# Design review: a nanobody against 5-hydroxyisourate hydrolase

Target, 5-hydroxyisourate hydrolase from Candidatus Kentron sp. LFY: MMNISVHILDMADGRGATEVPIRLEREISPGQSIVVFVGITLPDGRRMDLLPKKAPMGIYRMIIDSGAYFARRDIVARFPRILITFRADQDVNYHLPVYIGPHAFQTYRGS

Starting nanobody, numbered sequentially along the chain: QVQLVESGGGSVQAGGSLRLSCAASGNTYRIALMGWFRQGPGKEREGVASIVTYFGDTYYTDSVKGRFTISQDNAKNTIYLQMNSLKPEDTAMYFCAGAEYDYLSPLDPAKYKYWGRGTQVTVSS

The predicted pose of the binder on its target:
Amino acid sequence: MMNISVHILDMADGRGATEVPIRLEREISPGQSIVVFVGITLPDGRRMDLLPKKAPMGIYRMIIDSGAYFARRDIVARFPRILITFRADQDVNYHLPVYIGPHAFQTYRGS
Amino acid sequence: QVQLVESGGGSVQAGGSLRLSCAASGNTYRIALMGWFRQGPGKEREGVASIVTYFGDTYYTDSVKGRFTISQDNAKNTIYLQMNSLKPEDTAMYFCAGAEYDYLSPLDPAKYKYWGRGTQVTVSS
């Protein structure tokens, strides 16, 4: 079954970035999206099963509130929000590893 | 632990306005979604309005659209419900609630983990 997972890691120590606010949207037409998940990452920086069962294939957008995470550590992040748009067009799990720092971020398709 | 305390309830004549407040304390950054729910006499608790705390999206049940406005002050960990053009059918105990995540069900009370004790709103004709 198609689903989406995320793992957010803190660049400074390589550990999971705990309790990072995330939002997942699905694009339904050009310029129009719906919210399909809101939440926070677990203590290890992960969140599995961001989609309900039978979620449609399409274009999804992950929004990560990196700024809130770093603000709790008294750091002003250069990238307060990170937006990742990706295509979910196969019946597989799409795993998104994301490294965050105050001055950089990196992602790739991990699955 | 998260604690939610409502205030601002009271009695008002139909057509009037009230503003409810809900102050959150404790580990509030665990809350991704906050909302207002109400329970009238002999009825089940129903969702009224909710807000995604980190991202600002708002949701309203149909019967309050255009009359009620949910808002937040994140510096004070507080949400508000501005209730205008009140009707007798808005009479209920109003509860503040919080959730750590949500799947497209922002007004479903079963999805909320943290609850306040409620504040009474009474609208007389």
């Amino acid at each position: 079954m198609m689903n989406i997972s995320v793992h957010i890691l803190d660049m400074a120590d390589g550990r999971g970035a705990t309790e990072v606010p995330i939002r997942l949207e699905r694009e339904i037409s050009p310029g129009q999206s719906i919210v399909v998940f809101v939440g926070i990452t677990l203590p290890d920086g992960r969140r599995m099963d961001l989609l309900p069962k039978k979620a449609p294939m399409g274009i999804y957008r992950m929004i990560i509130d990196s700024g809130a995470y770093f603000a709790r550590r008294d750091i002003v992040a250069r990238f307060p929000r990170i937006l990742i748009t990706f295509r979910a067009d196969q019946d597989v799990n799409y795993h998104l590893p994301v490294y965050i720092g105050p001055h950089a971020f990196q992602t790739y398709r991990g699955s | 632990q998260v604690q939610l305390v409502e205030s601002g309830g009271g009695s008002v004549q139909a057509g009037g306005s009230l503003r409810l407040s809900c102050a959150a304390s404790g580990n509030t950054y665990r809350i991704a979604l906050m909302g207002w729910f109400r329970q009238g006499p002999g009825k089940e608790r129903e969702g009224v309005a909710s807000i995604v705390t980190y991202f600002g999206d708002t949701y309203y049940t149909d019967s309050v659209k255009g009359r009620f406005t949910i808002s937040q002050d994140n510096a004070k960990n507080t949400i508000y419900l501005q209730m205008n053009s009140l009707k007798p059918e808005d009479t209920a105990m109003y509860f503040c609630a919080g959730a750590e995540y949500d799947y497209l069900s922002p007004l479903d009370p079963a999805k909320y983990k943290y609850w306040g004790r409620g504040t009474q709103v009474t609208v007389s004709s």

All structures and binding effects here are computed estimates that experiments would have to confirm.

## CDR2 and CDR3 aromatics

The first mutant is Y54F, at a CDR2 tyrosine that rests on target P21 and A68 and hydrogen-bonds through its backbone to target R81. It is a poorer predicted binder than the start. Only the A68 contact disappears, suggesting that the hydroxyl helps the side chain reach that helix.

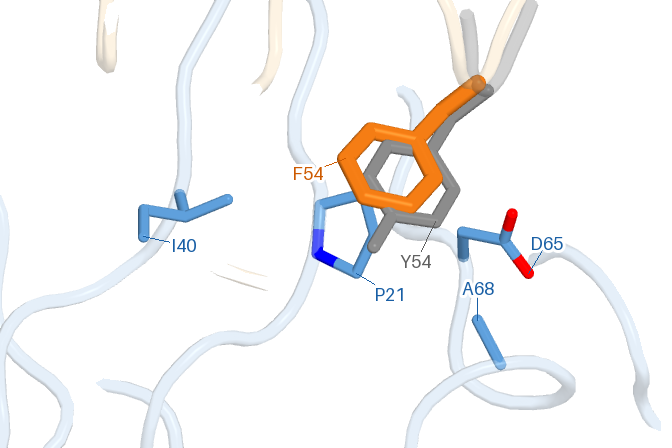
Y54F near target P21, D65 and A68, with the old side chain gray, the new one orange and target residues blue. In every panel, a dashed line is a polar contact in that particular model; a bond that most other predictions lack is treated as absent in the text.

F55L+Y101F+L104T changes a ring lying against target P21, I22, R23, I63, D65 and R81, a tyrosine on target F37 and R47, and a leucine on target V35. The mutant comes out far behind in the prediction. It cannot be docked reliably, so no single edit can be blamed.

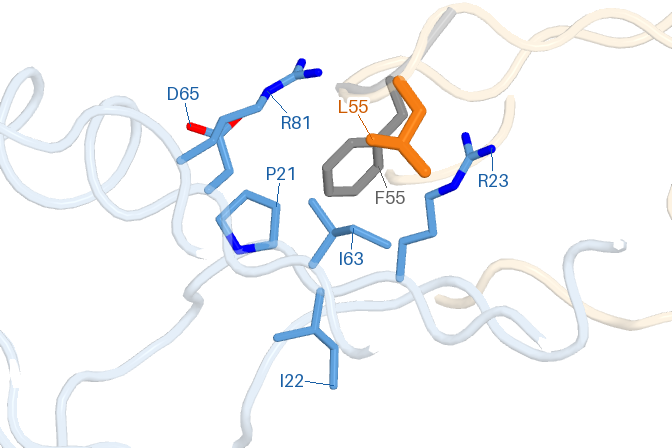
F55L overlaid on the earlier pose, among target P21, I22, R23, I63, D65 and R81.

## CDR1 and the surface around target P21

A32I enlarges a CDR1 alanine that touches target G39. It is a better predicted binder and becomes the running best. Isoleucine keeps G39 and also reaches target P21 and V38, probably filling a nonpolar space that alanine leaves open.

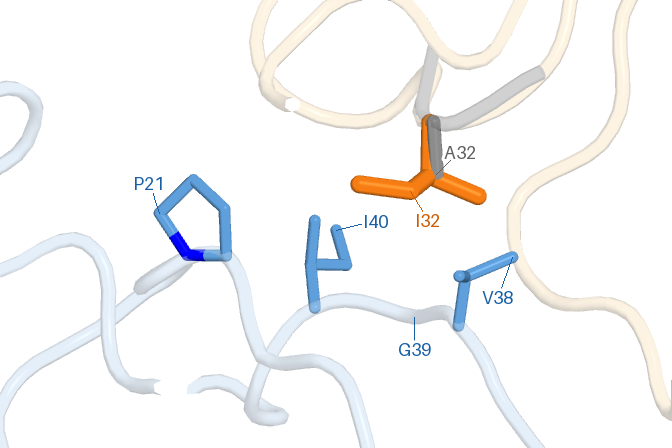
A32I beside target P21, V38, G39 and I40.

In Y29F+R30H+I32V, the edits fall on that isoleucine, a tyrosine against target R72, and an arginine that forms a salt bridge with target E19 and leans on I40. The prediction puts this mutant behind the running best. Binder F29 still meets R72, but H30 lacks the salt bridge and V32 falls short of P21. Either loss could account for the drop.

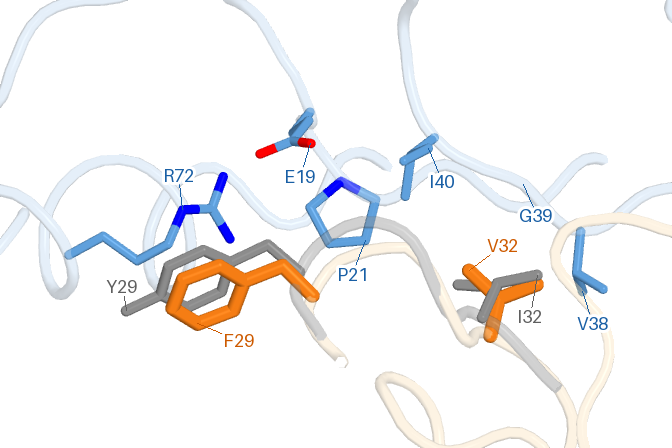
I32V and Y29F with target E19, P21, V38, G39 and R72.

I32S puts a small polar group where isoleucine covers target P21, V38 and G39. The result is a much poorer predicted binder, with no dependable placement on the target. Serine likely offers too little nonpolar surface for this patch.

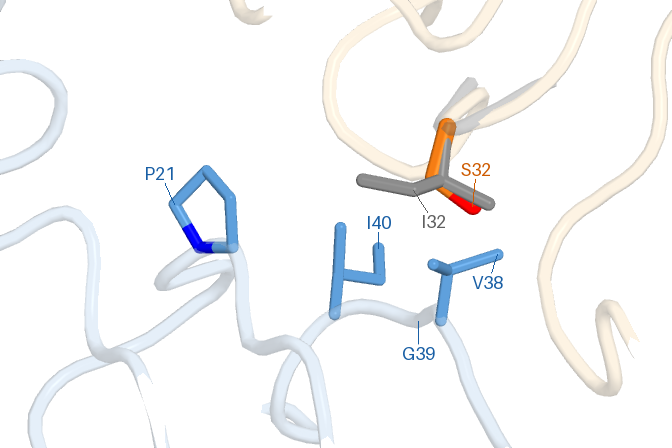
I32S superimposed on the earlier pose, near target P21, V38 and G39.

## CDR2 and CDR3, in and around the contact surface

T53R+A99R+K111N alters binder residues that make no lasting contact with the target. It comes out far behind in the prediction. The new side chains do not engage the target either, while binder I32 loses target P21 and binder Y29 gains target E19. These shifts hardly explain so large a drop, which may reflect altered loop shape.

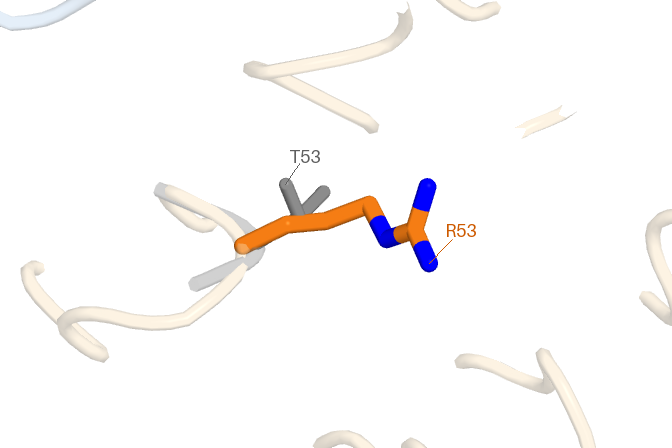
T53R, with no target residue near enough to draw.

F55D exchanges the ring spanning target P21, I22, R23, I63 and D65 for a carboxylate. This is a far poorer predicted binder, and its position on the target is uncertain. Aspartate presumably gives up broad packing while bringing negative charge near target D65.

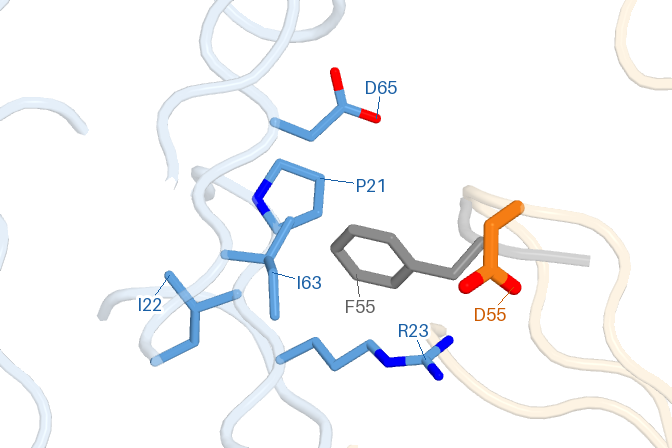
F55D laid onto the earlier pose, with target P21, I22, R23, I63 and D65.

Y103S shortens a CDR3 tyrosine that sits against target F37, L50, L51 and P52 and hydrogen-bonds to the backbone of target D49. In the prediction it comes out behind. Serine only grazes target V38, and binder Y101 loses target F37, so the ring seems both to cover a hydrophobic patch and to steady its neighbor.

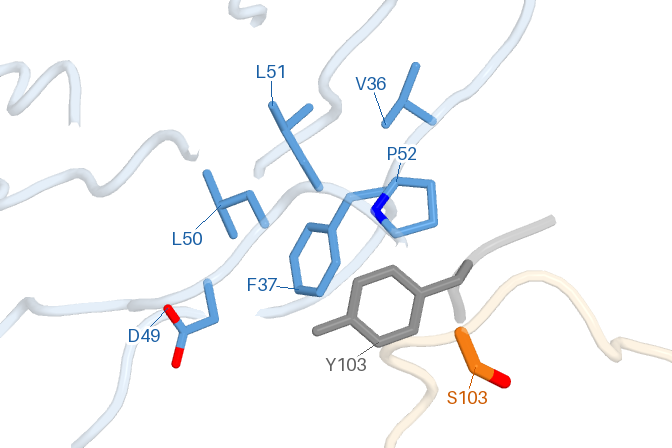
Y103S near target F37, D49, L50, L51 and P52.

## CDR1 near target E19 and G39

R30W replaces the arginine that pairs with target E19 and lies along I40. The mutant is a much poorer predicted binder. Tryptophan touches target E19, I40 and P43 but cannot form the salt bridge, which suggests that charge matters more here than added surface.

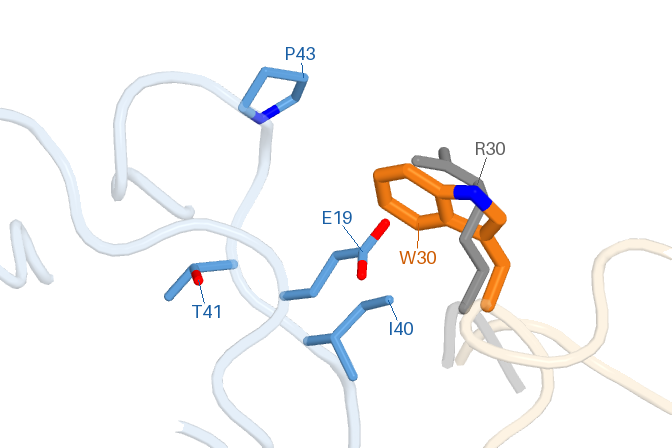
R30W beside target E19, I40, T41 and P43.

R30N+Y103L+L104V edits the same arginine, the tyrosine on the target's F37 and L50 patch, and the leucine on target V35. It falls far behind in the prediction, and no trustworthy arrangement emerges. Losing both charge and ring is a plausible cause, given the single edits at binder positions 30 and 103.

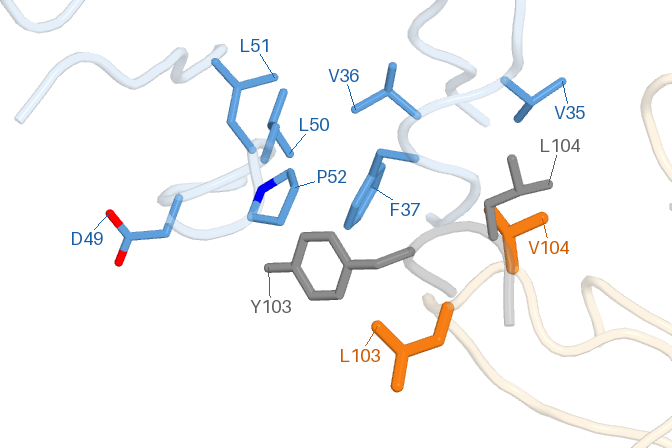
Y103L and L104V with target V35, F37, D49, L50 and P52.

I32N places an amide of similar size where isoleucine meets target P21, V38 and G39. It is a far poorer predicted binder and cannot be placed with confidence. Together with I32S, this points to a site that disfavors polar side chains.

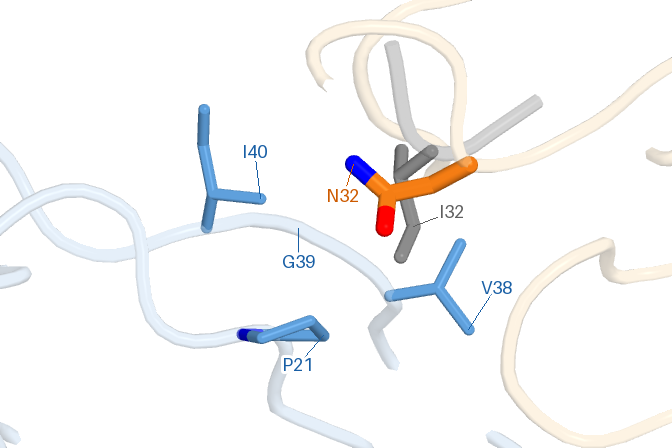
I32N next to target P21, V38, G39 and I40.

## Along the target strand from V35 to V38

V52L lengthens a CDR2 valine resting on target V38. It comes out ahead in the prediction and joins A32I in the running best. Leucine touches the same V38, while binder F55 loses target I63 and D65. The contacts do not explain the gain, though a snugger fit on V38 is possible.

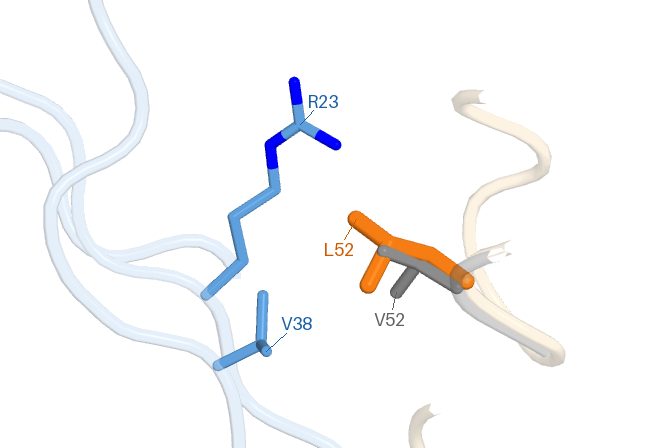
V52L beside target R23 and V38.

D57E+D102E+Y103G changes an aspartate salt-bridged to target R23, another whose backbone hydrogen-bonds to that of target V38, and the tyrosine on target F37 and L50. The prediction places it far behind. Binder E57 merely brushes target R23 and V35, E102 skims V38, and G103 makes no stable contact. Binder I32 loses target P21, and binder Y101 loses target F37 and R47. These losses probably outweigh new contacts by binder Y29 and F55, but the edits' shares cannot be separated.

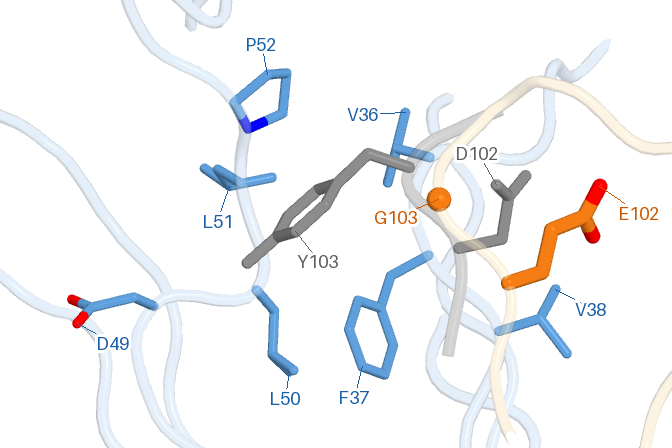
Y103G and D102E with target V36, F37, V38, D49 and L50.

Y29R+D102V+P106L involves the tyrosine on target R72, the aspartate backbone-bonded to target V38, and a proline with no steady contact. This mutant is a better predicted binder, and all three edits carry forward. Binder R29 forms a salt bridge with target E19, although it lies against the like-charged R72. Binder V102 keeps the backbone bond, and L106 takes over target V35 from binder L104, which now pairs backbones with target V36. Binder F55 also regains target I63 and D65. The added charge pair and longer backbone pairing may both contribute.

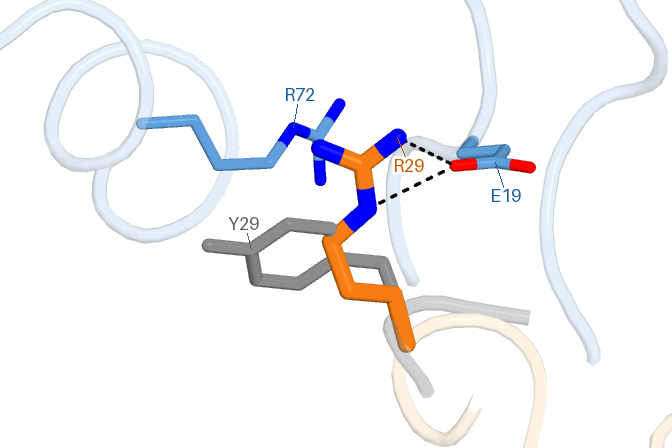
Y29R with target E19 and R72.

L33V+Y103F+L104G edits a leucine without steady target contact, the tyrosine on target F37 and D49 through P52, and the leucine that bonds to target V36 and touches P52. It comes out ahead in the prediction and becomes the running best. Binder F103 retains F37 and L50 without the D49 hydrogen bond, G104 keeps the backbone bond, and V33 stays out of contact. Binder Y59 newly meets target V35. The hydroxyl and leucine side chain appear dispensable in this combination, but the source of the gain is unclear.

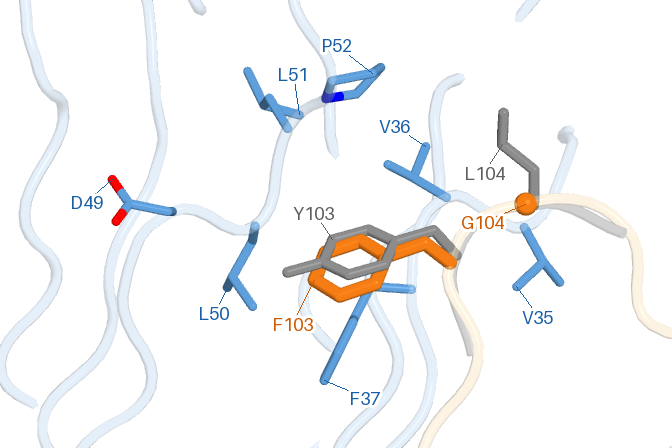
Y103F and L104G near target V35, V36, F37, D49 and L50.

I32F+F103Y+G104D changes the isoleucine on target P21, V38 and G39, the ring on target F37 and L50, and the glycine bonded to target V36. It is a much poorer predicted binder. Yet binder F32 keeps the same partners, Y103 recovers its earlier contacts, and D104 keeps the backbone bond and adds target P52. The contacts leave the drop unexplained, though crowding at position 32 or charge near a nonpolar patch at 104 could be responsible.

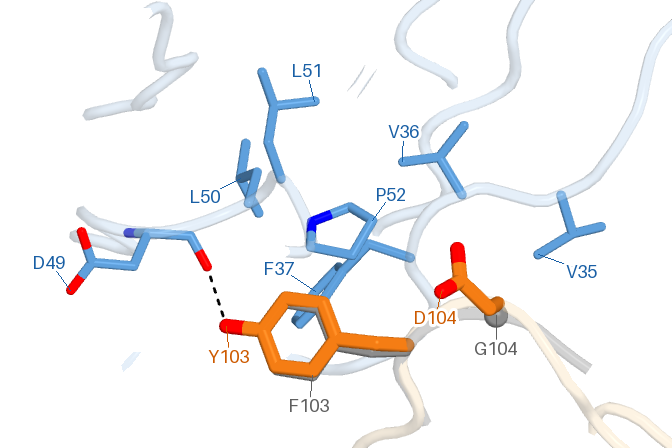
F103Y and G104D with target V36, F37, D49, L50 and P52.

## The whole interface

The overall best is Y29R+A32I+L33V+V52L+D102V+Y103F+L104G+P106L, a far better predicted binder than the start, with a confidently modelled interface.

Its sequence: QVQLVESGGGSVQAGGSLRLSCAASGNTRRIIVMGWFRQGPGKEREGVASILTYFGDTYYTDSVKGRFTISQDNAKNTIYLQMNSLKPEDTAMYFCAGAEYVFGSLLDPAKYKYWGRGTQVTVSS

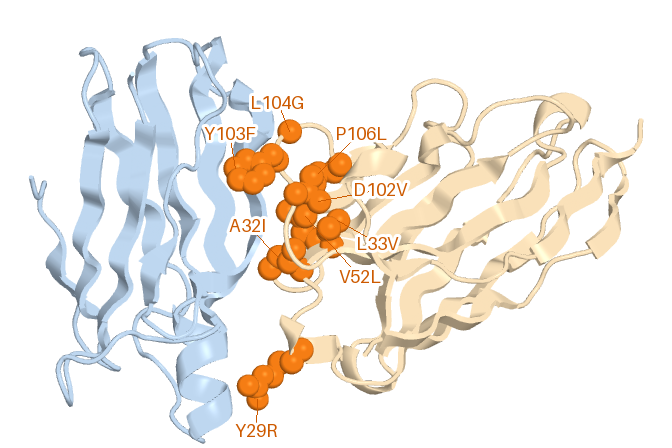
The final complex, with the target pale blue, the binder pale orange and side chains that differ from the start as orange spheres.

The predictions favor a nonpolar core flanked by charge pairs. Single edits support isoleucine at binder position 32 over target P21, V38 and G39, and leucine at 52 on target V38. They also support aromatic rings: binder Y54 and F55 around target P21, and a ring at 103 on target F37 and L50. Binder R30 is favored opposite target E19.

Less certain, because they were only edited in combination, are binder R29 against target E19, D57 against target R23, Y101 on target F37 and L106 on target V35. Binder positions 102 and 104 pair with target V38 and V36 through the backbone, and they accommodate valine and glycine, respectively.

The predictions disfavor polar side chains at binder position 32, aspartate at 55, phenylalanine at 54, and giving up the charge at 30 or the ring at 103. A bulky ring at 32 and an acid at 104 are suspect, and even loop residues outside the interface cannot be assumed free to change.